# Fitting an antibody to a DUF2949 protein

The surface in question is a helical patch and its neighbouring loops on a DUF2949 domain-containing protein from Cyanophyceae. The binder is an antibody Fv.

Target: MTNELQTPLLEYLRHKLAIPADALKMAVKFTEASMGSLPMVLWQYGFIDLHQLDEVLDWIDNREIHEVELSY

Starting design: VH: QVQLQQSDAELVKPGASVKISCKASGYTYTDVIMHWVKQKPEQGLEWIGYIYIEGGIAKYNEKFKGKATLTADKSSSTAYMQLNSLTSEDSAVYFCKMGHSGYWGQGTTLTVSS VL: DIVMTQSQKFMSTSLGNRVSVTCKASQNVGNLLAWFQQKPGQSPKTLIYSASNRFSGVPDRFTGSGSGTDFTLTINNVQSEDLAEYFCQQSRSRPYTFGGGTKLEIK

All structures and binding outcomes here are computational predictions, not measurements. H: and L: mark the antibody's heavy and light chains, each numbered sequentially; unprefixed residues are the target's. Each round is compared with the reference, the best design so far.

## Round 1: H:Tyr29Glu, H:Glu54Gln, H:Gly55Met

Problem: The starting design has no reliable pose, so these CDR-H1 and CDR-H2 residues have no known partners. What does changing them do?

Solution: The variant is less likely to bind, by the model. It remains unplaced, leaving no contacts to explain why.

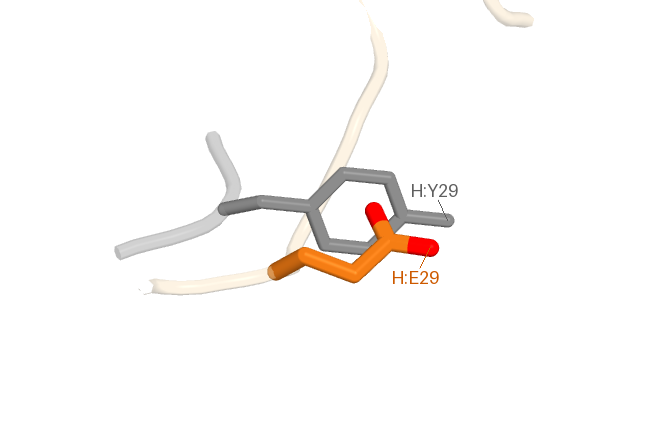
H:Tyr29Glu, with the old binder overlaid on the new pose and no target residue near enough to draw; close-ups show old side chains gray, new ones orange and target residues blue. Each close-up shows one of several predicted models, with close polar atoms joined by dashes; the description keeps to bonds found in a majority of the models.

## Round 2: H:His100Ala, H:Ser101Thr

Problem: These CDR-H3 residues also lack known partners. How do alanine and threonine fare?

Solution: This is a predicted gain, and becomes the reference. A pose emerges in which H:Ala100 rests on Asp61 and hydrogen-bonds to it through its backbone, while H:Thr101 brushes nearby residues. A smaller side chain may let the loop approach, though the changes share the credit.

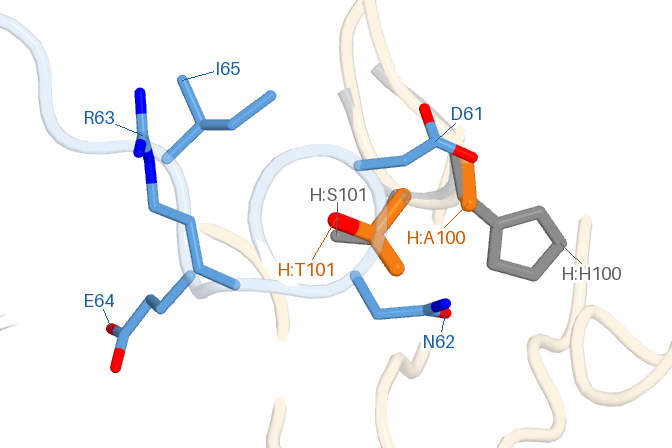
H:His100Ala and H:Ser101Thr with Asp61 through Ile65.

## Round 3: H:Asp31Glu

Problem: H:Asp31 in CDR-H1 lies against Ile60. Does a longer acid matter?

Solution: Predicted binding is about level, so the reference stays. Glutamate keeps both the charge and the contact.

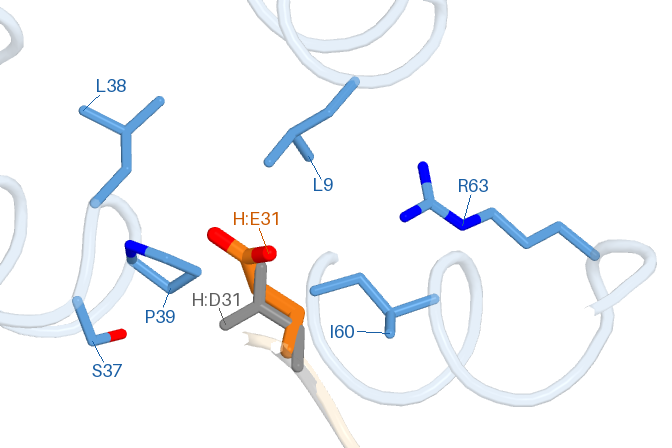
H:Asp31Glu with Pro39, Ile60 and Arg63.

## Round 4: H:Thr30Ile, H:Gly102Asp

Problem: H:Thr30 hydrogen-bonds to Asn3, and H:Gly102 grazes Ile65. What follows from replacing both?

Solution: A large predicted loss follows, and the pose becomes unreliable. An added acid may suit this acid-rich surface poorly, but neither change is isolated.

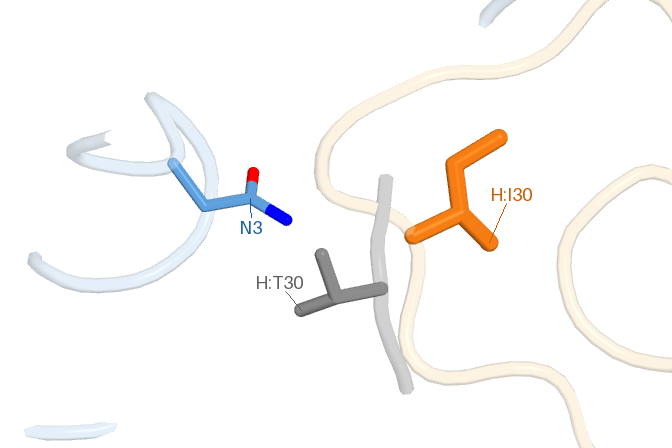
H:Thr30Ile near Asn3, with the variant overlaid on the earlier pose.

## Round 5: L:Tyr96Arg

Problem: L:Tyr96 in CDR-L3 hydrogen-bonds to Asp58. How does arginine compare?

Solution: The variant is a better predicted binder and the new reference. L:Arg96 forms salt bridges with Asp58 and Asp61, acids about a helical turn apart, so charge pairing is the likely reason. H:Tyr50 also gains a hydrogen bond to Asp58.

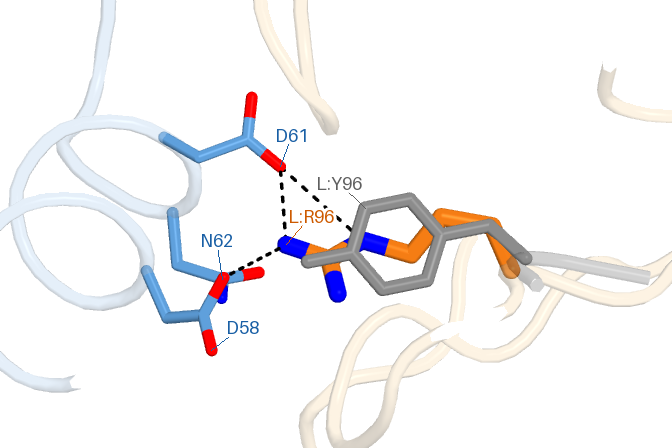
L:Tyr96Arg with Asp58, Asp61 and Asn62.

## Round 6: H:Gly55Ala, L:Ser91Val

Problem: H:Gly55 skims Met40, while L:Ser91 hydrogen-bonds to Asn62 through backbone and side chain. What do nonpolar replacements bring?

Solution: The design is far less likely to bind, by the model. H:Ala55 meets Met40, but H:Tyr52 loses it, and L:Val91 keeps only the backbone bond. Both the missing hydroxyl and crowding near Met40 could contribute.

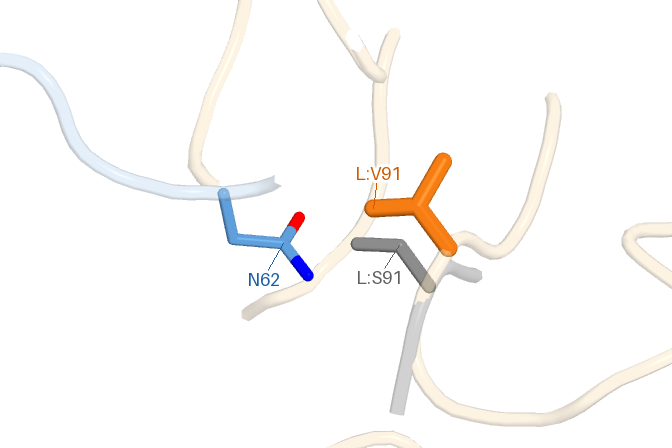
L:Ser91Val beside Asn62.

## Round 7: H:Tyr50Ile

Problem: H:Tyr50 in CDR-H2 hydrogen-bonds to Asp58. What happens with isoleucine?

Solution: The result is a predicted loss. Shorter and lacking a hydroxyl, H:Ile50 holds no lasting contact, which probably explains it. L:Arg94 also comes away from Asp54.

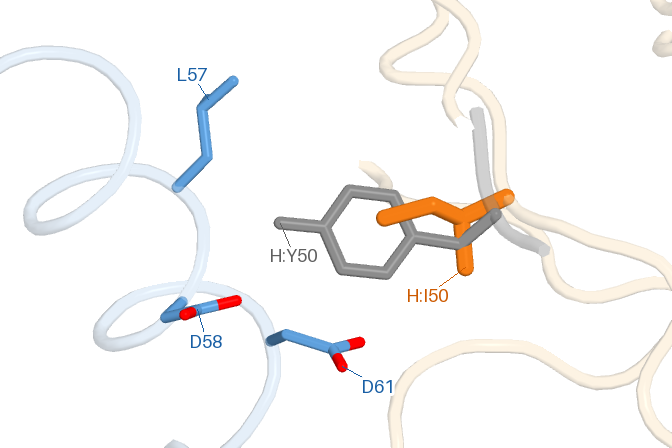
H:Tyr50Ile with Leu57, Asp58 and Asp61.

## Round 8: H:Ile33Leu, H:Gly55Thr

Problem: H:Ile33 sits against Leu57, Ile60 and Asp61, and H:Gly55 is just within reach of Met40. How does reshaping them play out?

Solution: This is a poorer predicted binder. Leucine keeps the same partners, and H:Thr55 touches Met40. H:Tyr52 again loses Met40, hinting at crowding, while elsewhere in CDR-H1, contacts with Ile60 and Ile65 lapse.

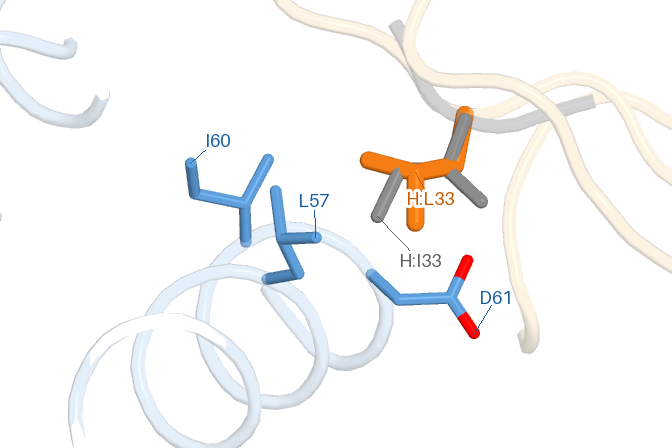
H:Ile33Leu with Leu57, Ile60 and Asp61.

## Round 9: H:Gly26His, H:Met98Ile, L:Arg96Tyr

Problem: H:Gly26 grazes Glu67, H:Met98 leans on Ile65, and L:Arg96 pairs with Asp58 and Asp61. What is the combined effect?

Solution: The model predicts a large loss. Neither new heavy-chain residue keeps steady contact, and L:Tyr96 offers only a hydrogen bond to Asp58. Undoing round 5 probably accounts for part of the drop.

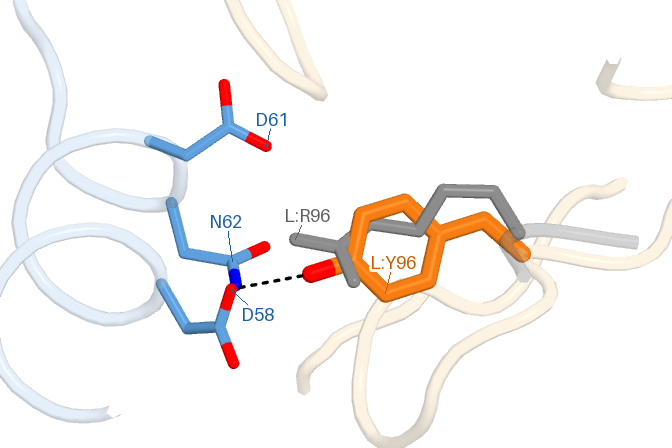
L:Arg96Tyr with Asp58, Asp61 and Asn62.

## Round 10: H:Tyr50Asp, H:Gly99Leu, H:Ala100Lys

Problem: H:Tyr50 bonds to Asp58, H:Gly99 brushes Asp61 and Ile65, and H:Ala100 nestles against Asp61 and Asn62. How do new charges and bulk fare?

Solution: Binding becomes much less likely, by the model. H:Leu99 reaches Ile65 and H:Lys100 bonds to Asn62, but the backbone-to-backbone bond with Asp61 disappears. H:Asp50 also sits near Asp61, where it is probably repelled.

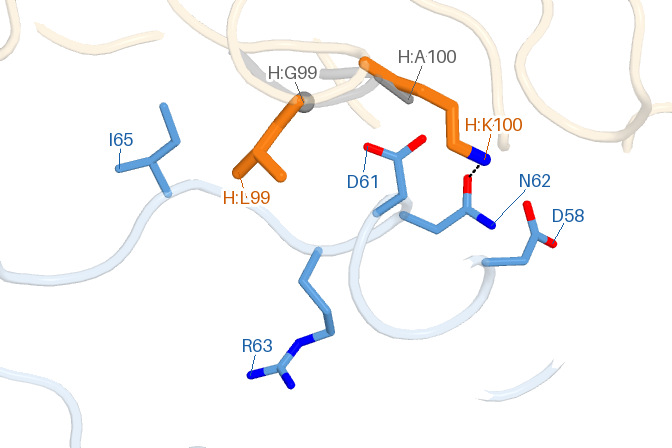
H:Ala100Lys and H:Gly99Leu with Asp61, Asn62 and Ile65.

## Round 11: H:Tyr52Met

Problem: H:Tyr52 hydrogen-bonds to Ser37 and covers Pro39, Met40 and Leu57. What does a flexible hydrophobic chain do here?

Solution: It makes a poorer predicted binder. Methionine retains Pro39 and Leu57 but loses Ser37 and Met40, suggesting that the site uses both tyrosine's ring and its hydroxyl.

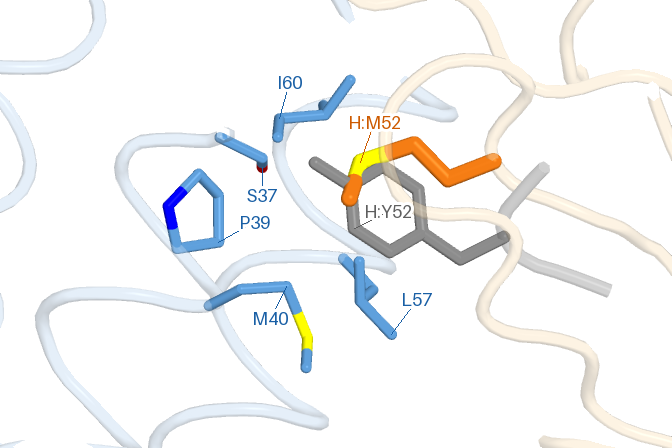
H:Tyr52Met with Ser37, Pro39, Met40 and Leu57.

## Round 12: H:Gly99Asn

Problem: H:Gly99 only brushes Asp61 and Ile65. Does an amide make a difference?

Solution: The prediction hardly moves, and the reference stands. H:Asn99 presses on both residues, but H:Ala100 loses touch with Asn62, perhaps offsetting this.

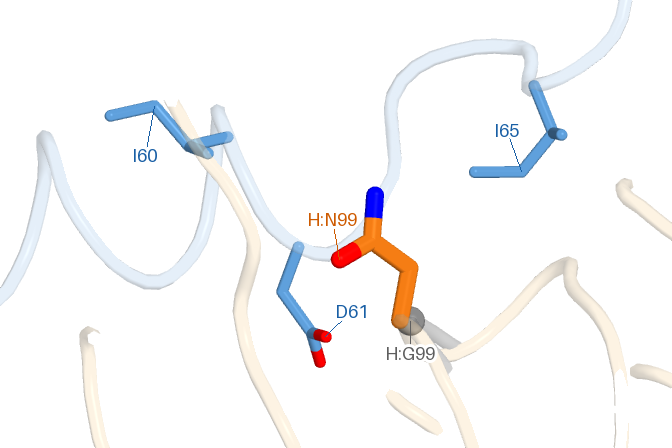
H:Gly99Asn with Ile60, Asp61 and Ile65.

## Round 13: H:Gly55Phe, H:Ala100Tyr, L:Ser91Phe

Problem: These small residues lie by Met40, Asp61 and Asn62, respectively. What comes of making them aromatic?

Solution: A large predicted loss results, with no dependable pose. The rings may be too bulky, though the blame cannot be divided.

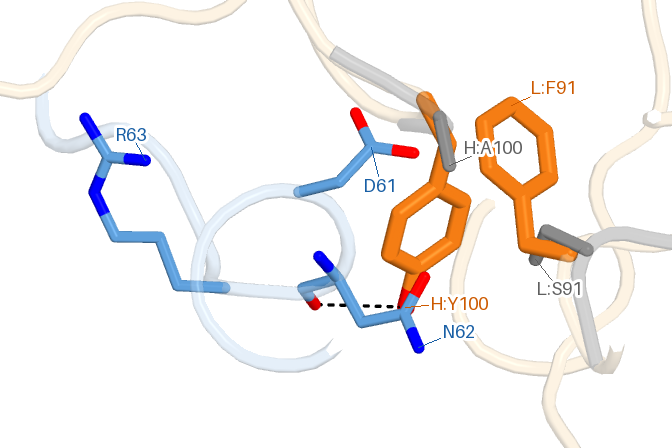
H:Ala100Tyr and L:Ser91Phe with Asp61, Asn62 and Arg63.

## Round 14: H:Tyr29Asp, L:Arg96Ser

Problem: H:Tyr29 rests on Ile65, and L:Arg96 bridges Asp58 and Asp61. How do shorter polar residues compare?

Solution: The variant is a far poorer predicted binder. H:Asp29 pairs with Arg63 and bonds to His66, and H:Thr28 bonds to the His66 backbone. However, L:Ser96 has no steady partner, and the lost salt bridges to the helix probably outweigh those additions.

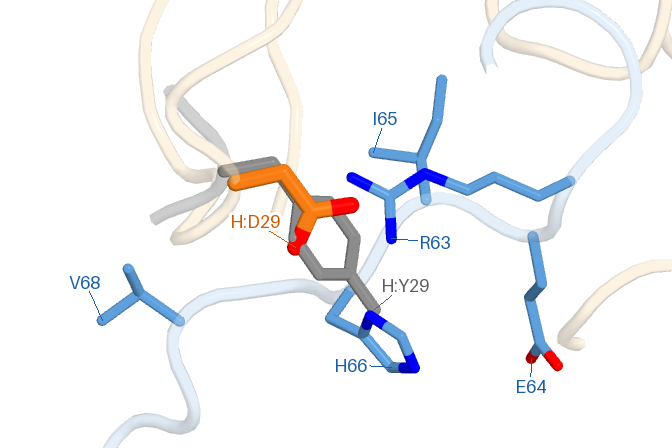
H:Tyr29Asp with Arg63, Ile65 and His66.

## Round 15: H:Tyr29Gln, H:Thr30Ile, H:Gly99Asn

Problem: H:Tyr29 rests on Ile65, H:Thr30 now has no steady partner, and H:Gly99 skims Asp61 and Ile65. What do these changes do together?

Solution: The design is more likely to bind, by the model, and becomes the reference. H:Gln29 hydrogen-bonds to the backbone of Glu64 and His66, H:Asn99 to that of Ile60 and Arg63, and H:Thr28 to that of His66. H:Ile30 makes no lasting contact.

Amides suit exposed backbone because they both donate and accept hydrogen bonds. Since H:Gly99Asn alone was neutral, the gain seems to need at least one of the CDR-H1 changes. Keeping H:Ile30 also casts more suspicion on H:Gly102Asp in round 4.

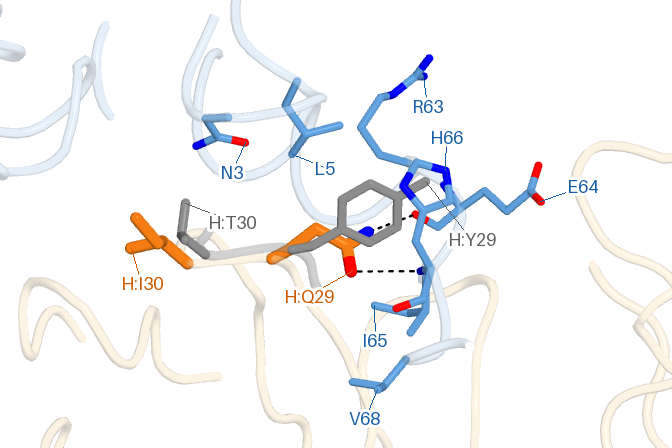
H:Tyr29Gln and H:Thr30Ile with Asn3, Glu64, Ile65 and His66.

## Round 16: H:Ile33Pro

Problem: H:Ile33 now contacts Ile60 and Asp61. What does proline do?

Solution: It brings a predicted loss. H:Pro33 keeps only Asp61, the pose shifts, and CDR-H1 loses its backbone pairing with His66 and Val68. Proline's constrained backbone may reshape the loop.

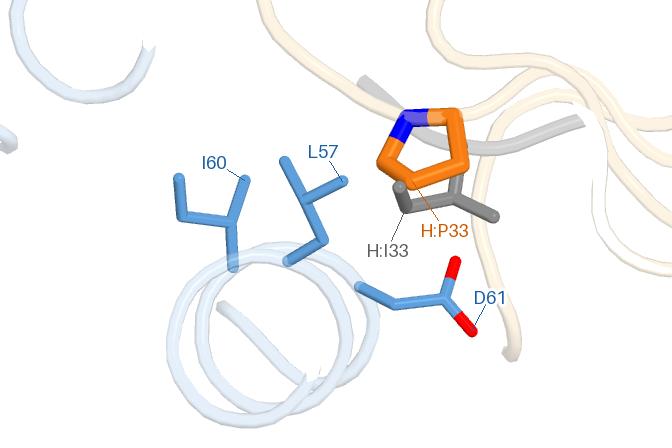
H:Ile33Pro with Leu57, Ile60 and Asp61.

## Round 17: H:Val32Ile

Problem: H:Val32 lightly touches Ile60 and Ile65. Does an extra carbon matter?

Solution: Predicted binding is essentially unchanged, and the reference holds. Isoleucine's contacts are just as faint.

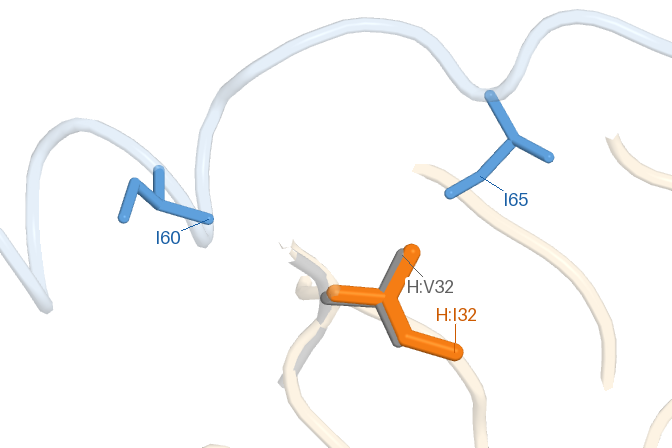
H:Val32Ile with Ile60 and Ile65.

## The final design

The round 15 design is the best overall, a far better predicted binder than the start, with a confidently modelled interface. It carries H:Tyr29Gln, H:Thr30Ile, H:Gly99Asn, H:His100Ala, H:Ser101Thr and L:Tyr96Arg.

Final design: VH: QVQLQQSDAELVKPGASVKISCKASGYTQIDVIMHWVKQKPEQGLEWIGYIYIEGGIAKYNEKFKGKATLTADKSSSTAYMQLNSLTSEDSAVYFCKMNATGYWGQGTTLTVSS VL: DIVMTQSQKFMSTSLGNRVSVTCKASQNVGNLLAWFQQKPGQSPKTLIYSASNRFSGVPDRFTGSGSGTDFTLTINNVQSEDLAEYFCQQSRSRPRTFGGGTKLEIK

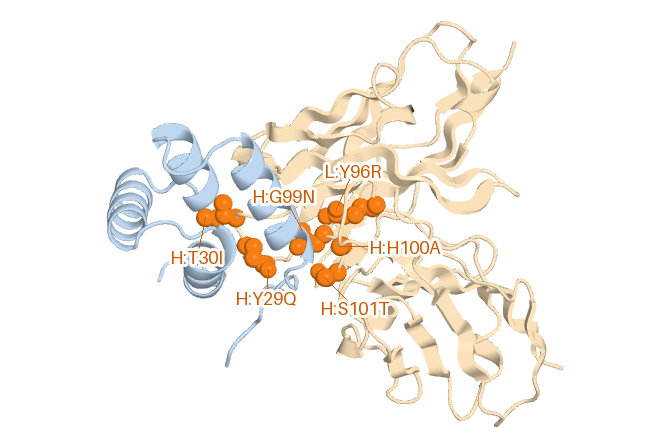
The final complex, target pale blue and binder pale orange, with side chains that differ from the start as orange spheres.

## What this target wants

The predictions favor positive charge facing the acidic helix: L:Arg96 at Asp58 and Asp61, supported by L:Arg94 and H:Lys59 near Asp54. They favor tyrosines at H:50 and H:52, which combine hydrogen bonds to Asp58 and Ser37 with packing around Leu57, and isoleucine at H:33 against Ile60.

Near Asp61 and Asn62, small residues such as H:Ala100 and L:Ser91 appear to fit best. The loop from Arg63 to Val68 offers backbone hydrogen bonds, met by CDR-H1's own backbone and by amides at H:29 and H:99.

The predictions argue against removing L:Arg96, replacing either tyrosine or putting proline at H:33. Less certainly, since these changes came in groups, they disfavor acids at H:50 or H:102 and added bulk at H:55, H:100 or L:91.